# A minibinder against phosphoribosylglycinamide formyltransferase

A tryptophan on a loop is the landmark of this site on bacterial phosphoribosylglycinamide formyltransferase. The site also includes several strands and a loop bearing a tyrosine. Every structure and outcome here is a computed prediction, and none comes from a laboratory measurement.

Target sequence: MGDSVKVSLEPRDPAPAKAGPAASAPGPEARAALERVRRISLALPEAHEKVAWGAPTFRVRDRLFVMFVDNHHRDGRLAIWCNAPPGVQGRLVEADPKHFFVPPYVGPGGWIGVRLDTGLEWRVVAGIVREAYKVVAPKRLITALEQARTRV

Starting binder, 70 residues: MSLSLEELLRKALREVKDMDEEEGKELLKEVLDKIKREGGLSPEDMERIAGEFFKEVLPEVFYFIYYYMN

Predicted structure:
């Protein structure tokens, strides 16, 4: 599976580099990653997807817990920006900066950036998404989620 | 009396909360274009100012600001 010409020339792409995600077609890797993020996120109680301000977002009761970000930092990353419990951002970035980063602007709020293009196991991504959901979900739904995990 | 670039950005972030997405984008583009033209707000300044609104402004708006400025 060789690299495409457009991947190797991204900084010189004649298409507007400042355009939103819709300005260039996503590659197979980005499409596959988004489908995995959808499966993980939409399996959570009452979760739904909404495209907002150019990004696929995943929400419960309209509260955002995950945003899918494809090359939006101009740094070449394929990632999600996730809500996170207090202290988690610092621990993840310190322990494994290959996979985790402080996203721009939302970093001071404790959000975590998770790379989807670095071989991180999807089981780990799912755990992070689940914790992000629990930050914003109503208690009733968190209880339902936890009871489903303990069901015989 | 004209507002500083910082005051313009703060005003826009306060107002965008009450706008639909297309109205908010138009307001922010106008302010962000002015920041680009005049210079004078560093990326660090912009993130500091945006941090004042983290509880009030939707995260996808901050994604848009980052995207538009880069």
């Amino acid at each position: 599976m060789g690299d495409s010409v457009k991947v190797s020339l991204e900084p010189r792409d004649p298409a507007p580099a400042k355009a939103g995600p819709a300005a260039s077609a996503p590659g197979p890797e980005a499409r596959a990653a988004l489908e995995r993020v959808r499966r993980i996120s939409l399996a959570l109680p009452e979760a739904h997807e909404k495209v907002a301000w150019g990004a696929p977002t995943f929400r419960v009761r309209d509260r955002l817990f995950v945003m899918f970000v494809d090359n939006h930092h101009r740094d070449g990353r394929l990632a999600i920006w996730c809500n996170a419990p207090p202290g988690v951002q610092g621990r993840l970035v310190e322990a494994d900066p290959k996979h985790f980063f402080v996203p721009p602007y939302v970093g001071p709020g404790g959000w975590i950036g998770v790379r989807l293009d670095t071989g991180l196991e999807w089981r780990v991504v799912a755990g992070i998404v689940r914790e992000a959901y629990k930050v914003v979900a109503p208690k009733r739904l968190i209880t339902a989620l936890e009871q489903a995990r303990t069901r015989v | 009396m004209s507002l500083s670039l910082e005051e313009l950005l703060r005003k826009a972030l306060r107002e965008v909360k009450d706008m639909d997405e297309e109205e908010g984008k138009e307001l922010l583009k106008e302010v962000l274009d002015k920041i680009k033209r005049e210079g004078g707000l560093s990326p660090e300044d912009m993130e500091r100012i945006a941090g004042e609104f983290f509880k009030e402004v939707l995260p996808e708006v901050f994604y848009f600001i980052y995207y538009y400025m880069n």

The binder's first, second and fourth helices surround target Trp53, while its third and fourth meet target Tyr105. Each step edits the binder and is compared with the parent sequence, the best design up to that point.

## The Trp53 loop and the strands

Q: What consequence do E21D and P59E have for binding?

A: Predicted binding becomes weaker, and neither edit is kept. Binder Glu21, in helix 2, lies against target Trp53 and hydrogen-bonds to its backbone; the shorter aspartate still touches and bonds to that tryptophan. In helix 4, glutamate retains Pro59's contact with target Trp111 and adds Val106. A charge may be poorly suited to these nonpolar neighbours, though either edit could be responsible.

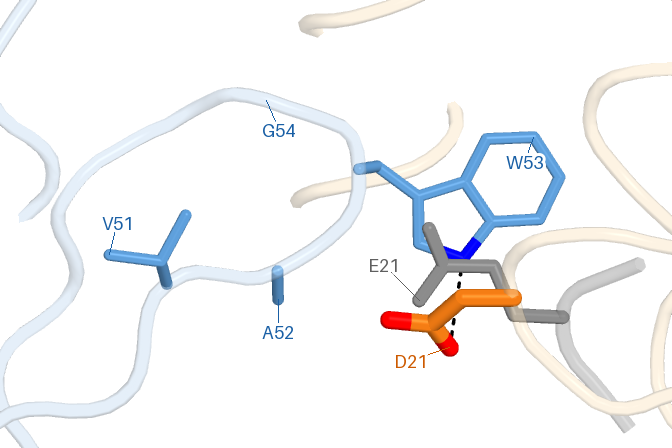
E21D beside target Ala52, Trp53 and Gly54, with the old side chain gray, the new one orange and target residues blue. Here and below, any dashes link polar atoms that lie close in one sampled model; the discussion ignores those that don't recur across predictions.

Q: Is the variant with F54M and Y63V expected to keep, gain or lose binding?

A: It is likely to gain binding, and becomes the parent sequence. In helix 3, Met54 keeps target Val106 but gives up the phenylalanine's contacts with Gly109 and Trp111. In helix 4, Val63 still meets target Met67 and Trp81, trading Ala55 for Val69. The pose shifts: binder Pro59 reaches target Met67, and binder Tyr66 touches target Val69 and hydrogen-bonds to Asn71. The smaller valine may let the helix settle against the strands, but it is not tested alone.

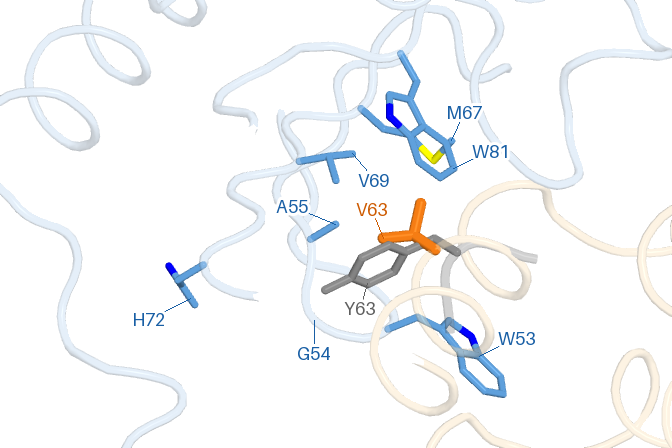
Y63V among target Ala55, Met67, Val69 and Trp81.

Q: Would G24V with E60W bind better or worse than the parent sequence?

A: Far worse, by prediction, so both edits are dropped. Binder Gly24, in helix 2, only grazes target Trp53. Binder Glu60, in helix 4, touches target Ala52 and Trp53 and forms a salt bridge with Arg59. The variant cannot be placed reliably on the target. Tryptophan cannot supply that charge pair, and both edits add bulk that may crowd the loop.

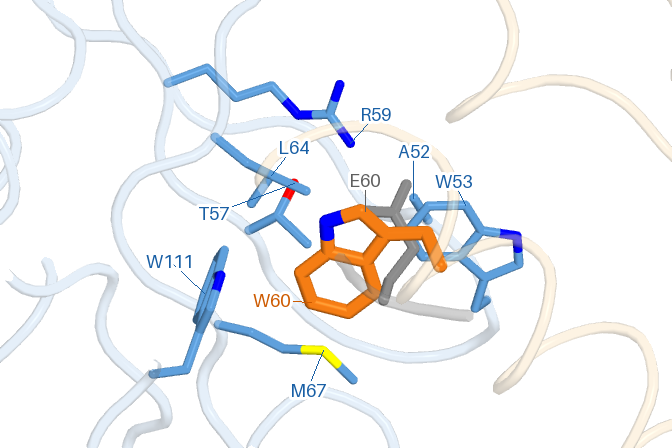
E60W near target Ala52, Trp53, Thr57 and Arg59.

Q: Is the effect of E60Y and F62H on affinity positive, negative or null?

A: Strongly negative in the prediction, and the parent sequence stands. No dependable binding arrangement emerges. Tyrosine removes the charge facing target Arg59, while histidine puts a smaller, more polar ring where binder Phe62 rests against target Tyr105 and Val106. Either could be costly.

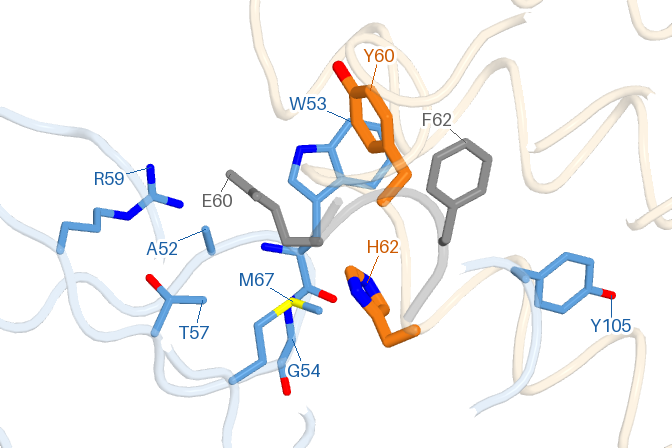
F62H and E60Y, overlaid on the parent's pose, with target Trp53, Arg59 and Tyr105.

## Helix 4 and the surrounding loops

Q: Claim: I65A with Y67P makes a better binder than the parent sequence. Agree or disagree?

A: Disagree; it is predicted to bind far worse and is discarded. Binder Ile65 leans on target Tyr105, and binder Tyr67 touches target Val69 and Asn71 while hydrogen-bonding to the Asp70 backbone. The variant's position is uncertain. Alanine offers less nonpolar surface, and proline both removes the aromatic ring and may disrupt helix 4.

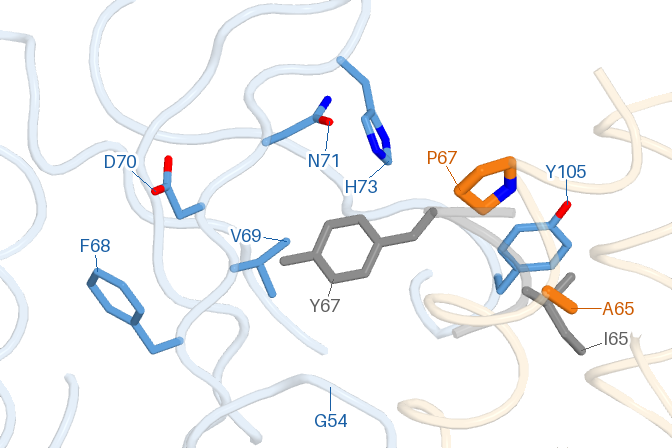
Y67P and I65A, overlaid on the parent's pose, near target Val69, Asp70, Asn71 and Tyr105.

Q: Are E47L and P59V favourable or unfavourable for binding?

A: Highly unfavourable as modelled, so neither is retained. Binder Glu47, in helix 3, contacts target Pro104 and Tyr105 and hydrogen-bonds to the latter's backbone. Binder Pro59 nestles among target Leu64, Met67 and Trp111. The edited binder finds no convincing placement. Leucine's side chain cannot hydrogen-bond, and valine lacks the ring that may shape this part of helix 4.

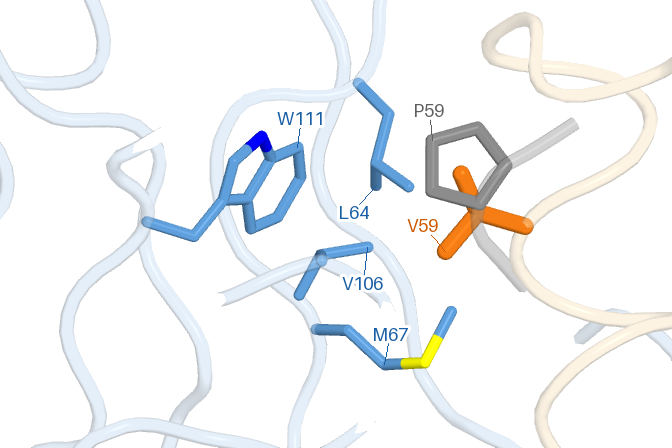
P59V among target Leu64, Met67, Val106 and Trp111.

Q: What do E21K and Y66L do to binding?

A: Predicted binding becomes much weaker, and both are rejected. Binder Tyr66 spans target Val69, Trp81, Pro104 and Tyr105 and hydrogen-bonds to Asn71 and Asp75. Leucine has neither its broad ring nor its hydroxyl, while lysine reverses the binder's charge beside target Trp53. With no trustworthy pose, the blame cannot be divided.

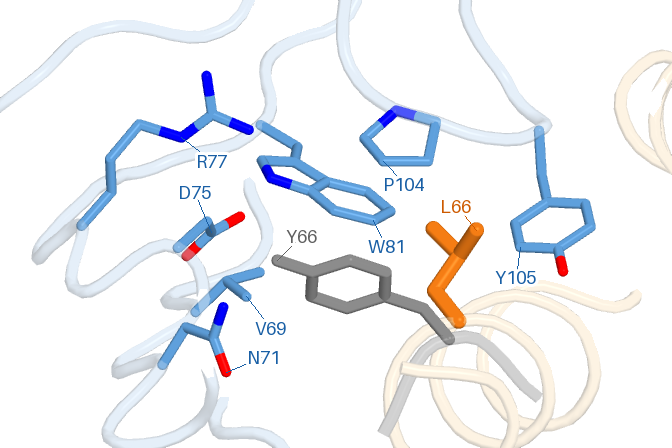
Y66L, overlaid on the parent's pose, with target Asn71, Asp75, Trp81 and Tyr105.

## Around Trp53

Q: Should E21S alone keep, gain or lose binding?

A: It is likely to lose binding, so binder Glu21 stays. Serine makes no lasting target contact, forfeiting both the touch on target Trp53 and the backbone hydrogen bond. It is presumably too short. A new contact between binder Tyr67 and target Asp70 does not compensate.

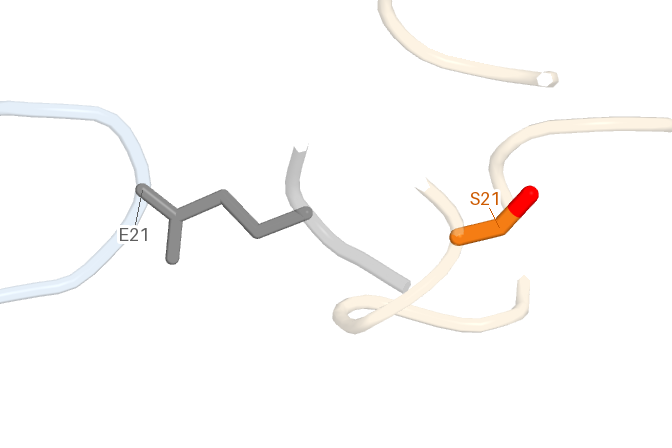
E21S with the parent overlaid on the new pose, and no target residue near enough to draw.

Q: Would M54V with E60F bind better or worse?

A: Worse, according to the prediction, and the parent sequence is unchanged. Binder Val54 loses methionine's contact with target Val106 and only brushes Tyr105. Binder Phe60 keeps target Ala52 and Trp53 and adds Thr57, but the salt bridge to Arg59 disappears. The added nonpolar contact apparently fails to offset these losses.

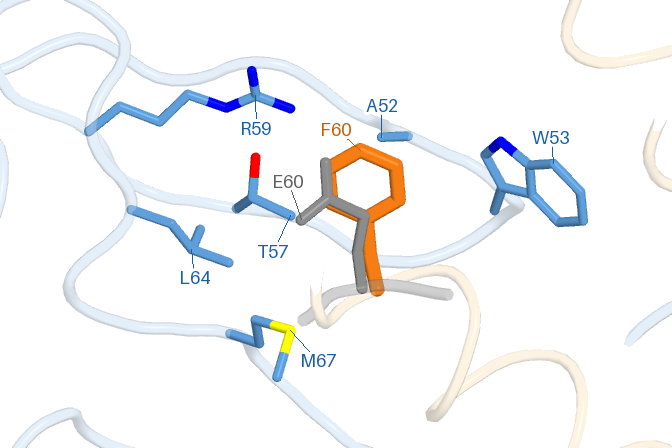
E60F beside target Ala52, Trp53, Thr57 and Arg59.

Q: Is the effect of E21R on affinity positive, negative or null?

A: The computed effect is strongly negative, and the edit is dropped. Arginine still lies against target Trp53 but loses the backbone hydrogen bond, plausibly because it donates hydrogen bonds where glutamate accepts them. The contacts do not explain why it fares worse than serine.

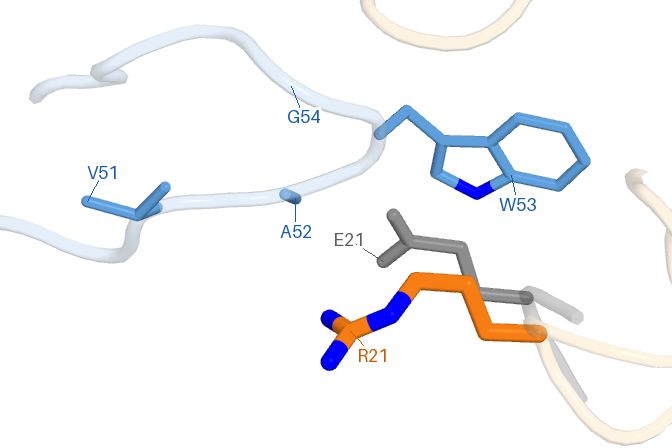
E21R beside target Ala52, Trp53 and Gly54.

## The Val106 patch and the Asp70 region

Q: Claim: M54F with Y68H improves on the parent sequence. Agree or disagree?

A: Agree; it is predicted to bind better and becomes the parent sequence. Restored binder Phe54 keeps target Val106 and regains Gly109 and Trp111, suggesting that a broad ring suits this patch. Binder Tyr67 also gains contact with target Asp70. Neither tyrosine nor histidine at binder position 68, in helix 4, touches the target consistently, although an indirect contribution remains possible.

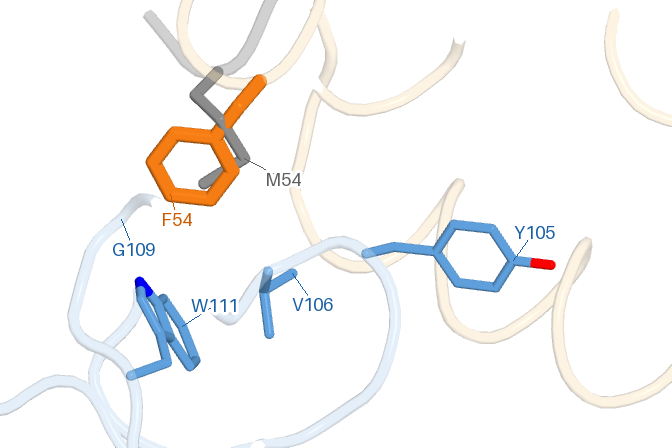
M54F near target Tyr105, Val106, Gly109 and Trp111.

Q: State whether F54M with Y67E is favourable or unfavourable for binding.

A: Unfavourable in the prediction, so neither edit survives. Methionine again gives up target Gly109 and Trp111. Binder Glu67 keeps a hydrogen bond from its own backbone to target Arg74, but loses tyrosine's contacts with Val69, Asp70 and Asn71, including the bond to the Asp70 backbone. Both edits remove a ring that covers target surface, which probably accounts for the decline.

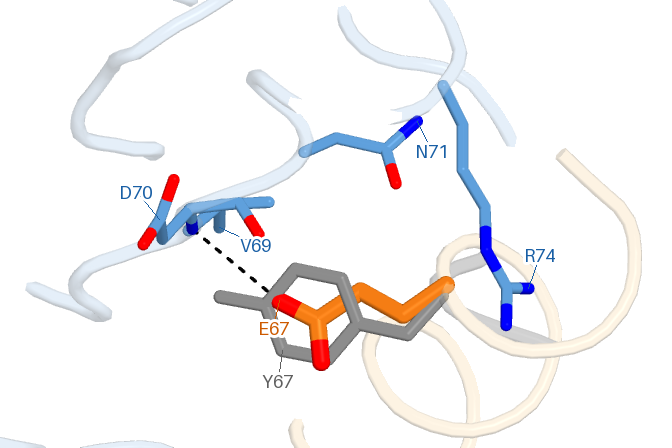
Y67E, with the parent overlaid on the new pose, near target Val69, Asp70, Asn71 and Arg74.

Q: What consequence do F54I and P59R have for binding?

A: Predicted binding becomes far weaker, and both are set aside. The complex has no reliable arrangement. Isoleucine may cover target Val106, Gly109 and Trp111 less well than phenylalanine, while arginine brings a long, charged chain to proline's nonpolar seat among target Leu64, Met67 and Trp111.

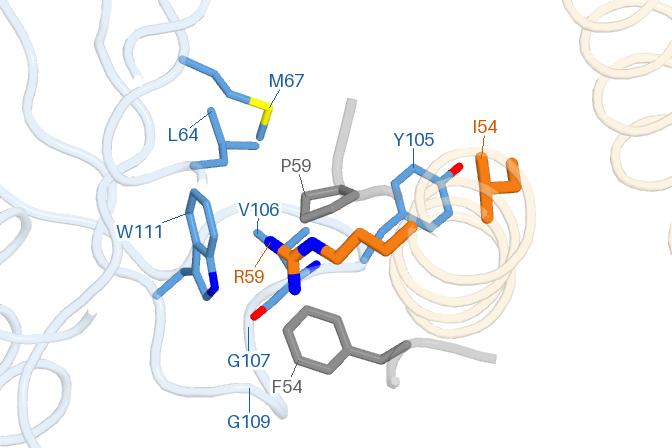
F54I and P59R, overlaid on the parent's pose, with target Leu64, Met67, Val106 and Trp111.

## The Trp53 and Tyr105 loops

Q: Is the variant with E21K and E47D expected to keep, gain or lose binding?

A: It is likely to lose binding and is not adopted. Binder Lys21 still touches target Trp53 and forms a salt bridge with Asp13, but loses Ala52 and the backbone hydrogen bond. Binder Asp47 bonds to the target Tyr105 backbone without glutamate's close fit against Pro104 and Tyr105. As the pose shifts, binder Tyr66 leaves target Tyr105. Target Arg74 gains a bond to the backbone of binder Asn70, but also a possibly repulsive neighbour in binder Lys36. A new salt bridge thus does not guarantee a gain.

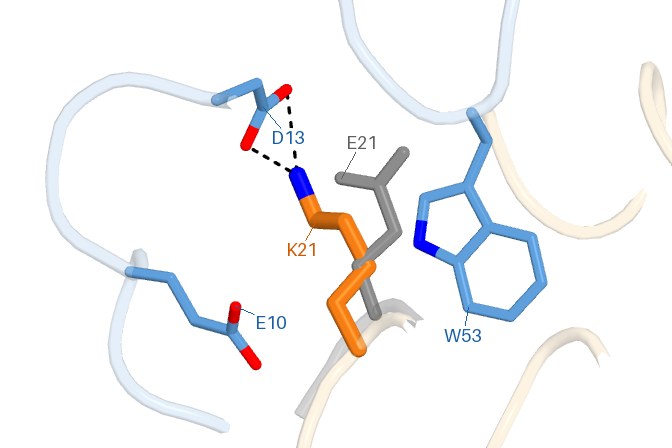
E21K, with the parent overlaid on the new pose, near target Glu10, Asp13 and Trp53.

Q: Would E21Y with E47K bind better or worse than the parent sequence?

A: Far worse, as modelled, so both glutamates stay. Binder Tyr21 preserves the contact and backbone hydrogen bond with target Trp53, though it loses Ala52. Binder Lys47 leaves target Pro104 and scarcely reaches Tyr105. Binder Asn70 again bonds through its backbone to target Arg74. The loosened hold on the Tyr105 loop may matter, but the edits are not separated.

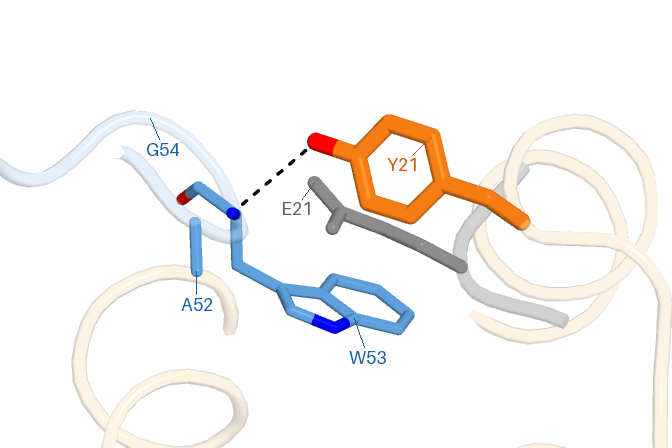
E21Y beside target Ala52, Trp53 and Gly54.

Q: Is the effect of F62W on affinity positive, negative or null?

A: Positive in the prediction, and the variant becomes the parent sequence. Binder Trp62 meets the same target residues as phenylalanine, Tyr105 and Val106, and its larger ring may cover them more fully. Binder Phe54 loses target Val106 and Trp111, while the backbone of binder Asn70 bonds to target Arg74. That bond also appears in less successful variants, so it is unlikely to be the whole explanation.

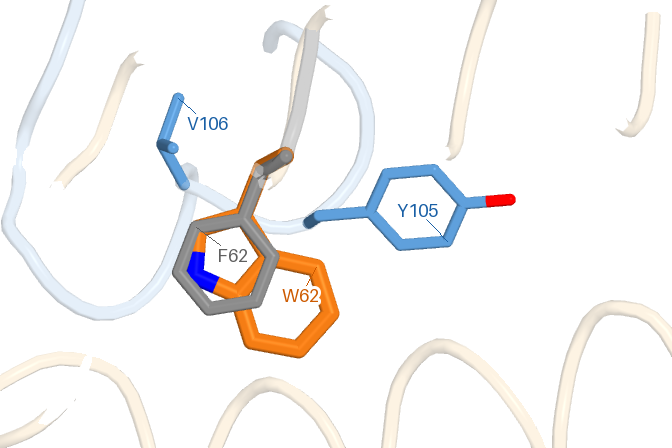
F62W beside target Tyr105 and Val106.

Q: Claim: P59F with E60Y gives a better binder. Agree or disagree?

A: Disagree; predicted binding is far worse, and neither edit is kept. No credible pose is found. Phenylalanine may be too bulky for proline's place among target Leu64, Met67 and Trp111, and tyrosine cannot replace the salt bridge to target Arg59.

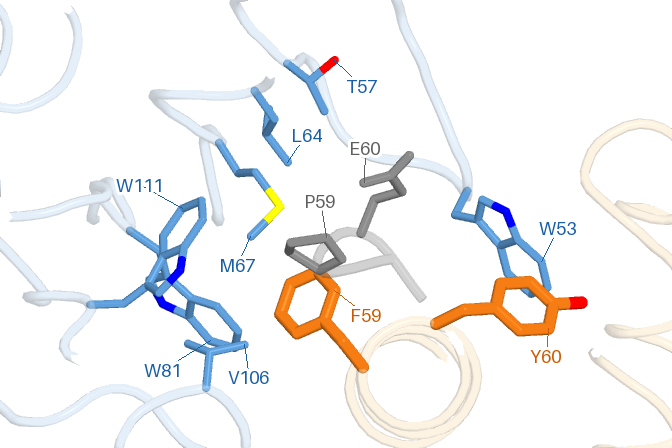
P59F and E60Y, overlaid on the parent's pose, with target Trp53, Leu64, Met67 and Trp111.

## The whole interface

The best design carries F62W, Y63V and Y68H, with position 54 back at phenylalanine. It is predicted to bind far better than the starting binder, and its interface is modelled with confidence.

Final binder: MSLSLEELLRKALREVKDMDEEEGKELLKEVLDKIKREGGLSPEDMERIAGEFFKEVLPEVWVFIYYHMN

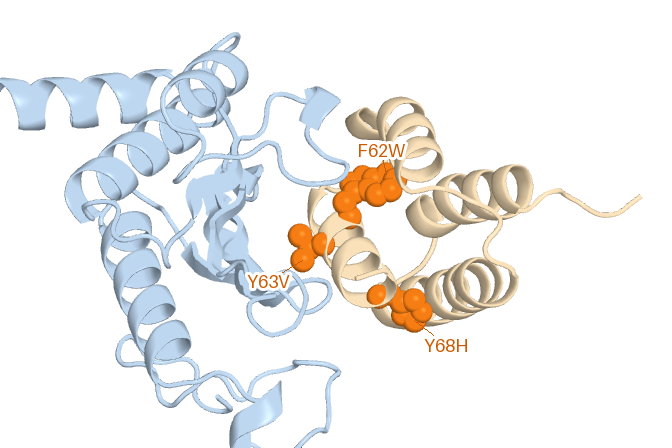
The final complex, with the target pale blue, the binder pale orange and side chains that differ from the start as orange spheres.

Around target Trp53, the predictions favor a cradle of binder Val16, Lys25, Leu28, Val61 and Phe64, completed by two glutamates. Binder Glu21 reaches the tryptophan's backbone, and binder Glu60 pairs with target Arg59. At target Tyr105, they favor binder Glu47 for backbone hydrogen bonding, Ile65 for nonpolar contact and a large aromatic ring at position 62. Binder Phe54 lies nearby against target Pro108 and Gly109.

Against the strands, the favored binder residues are compact and nonpolar: Pro59 and Val63. Binder Tyr66 and Tyr67 combine broad rings with hydrogen bonds to the target's Asp70 to Asp75 stretch.

The predictions argue against shortening or reversing the charge of binder Glu21. They also disfavor aromatics at binder position 60, replacing Pro59 or Glu47, smaller side chains at 54, 62 and 65, and losing either interface tyrosine, though these warnings all rest on paired edits.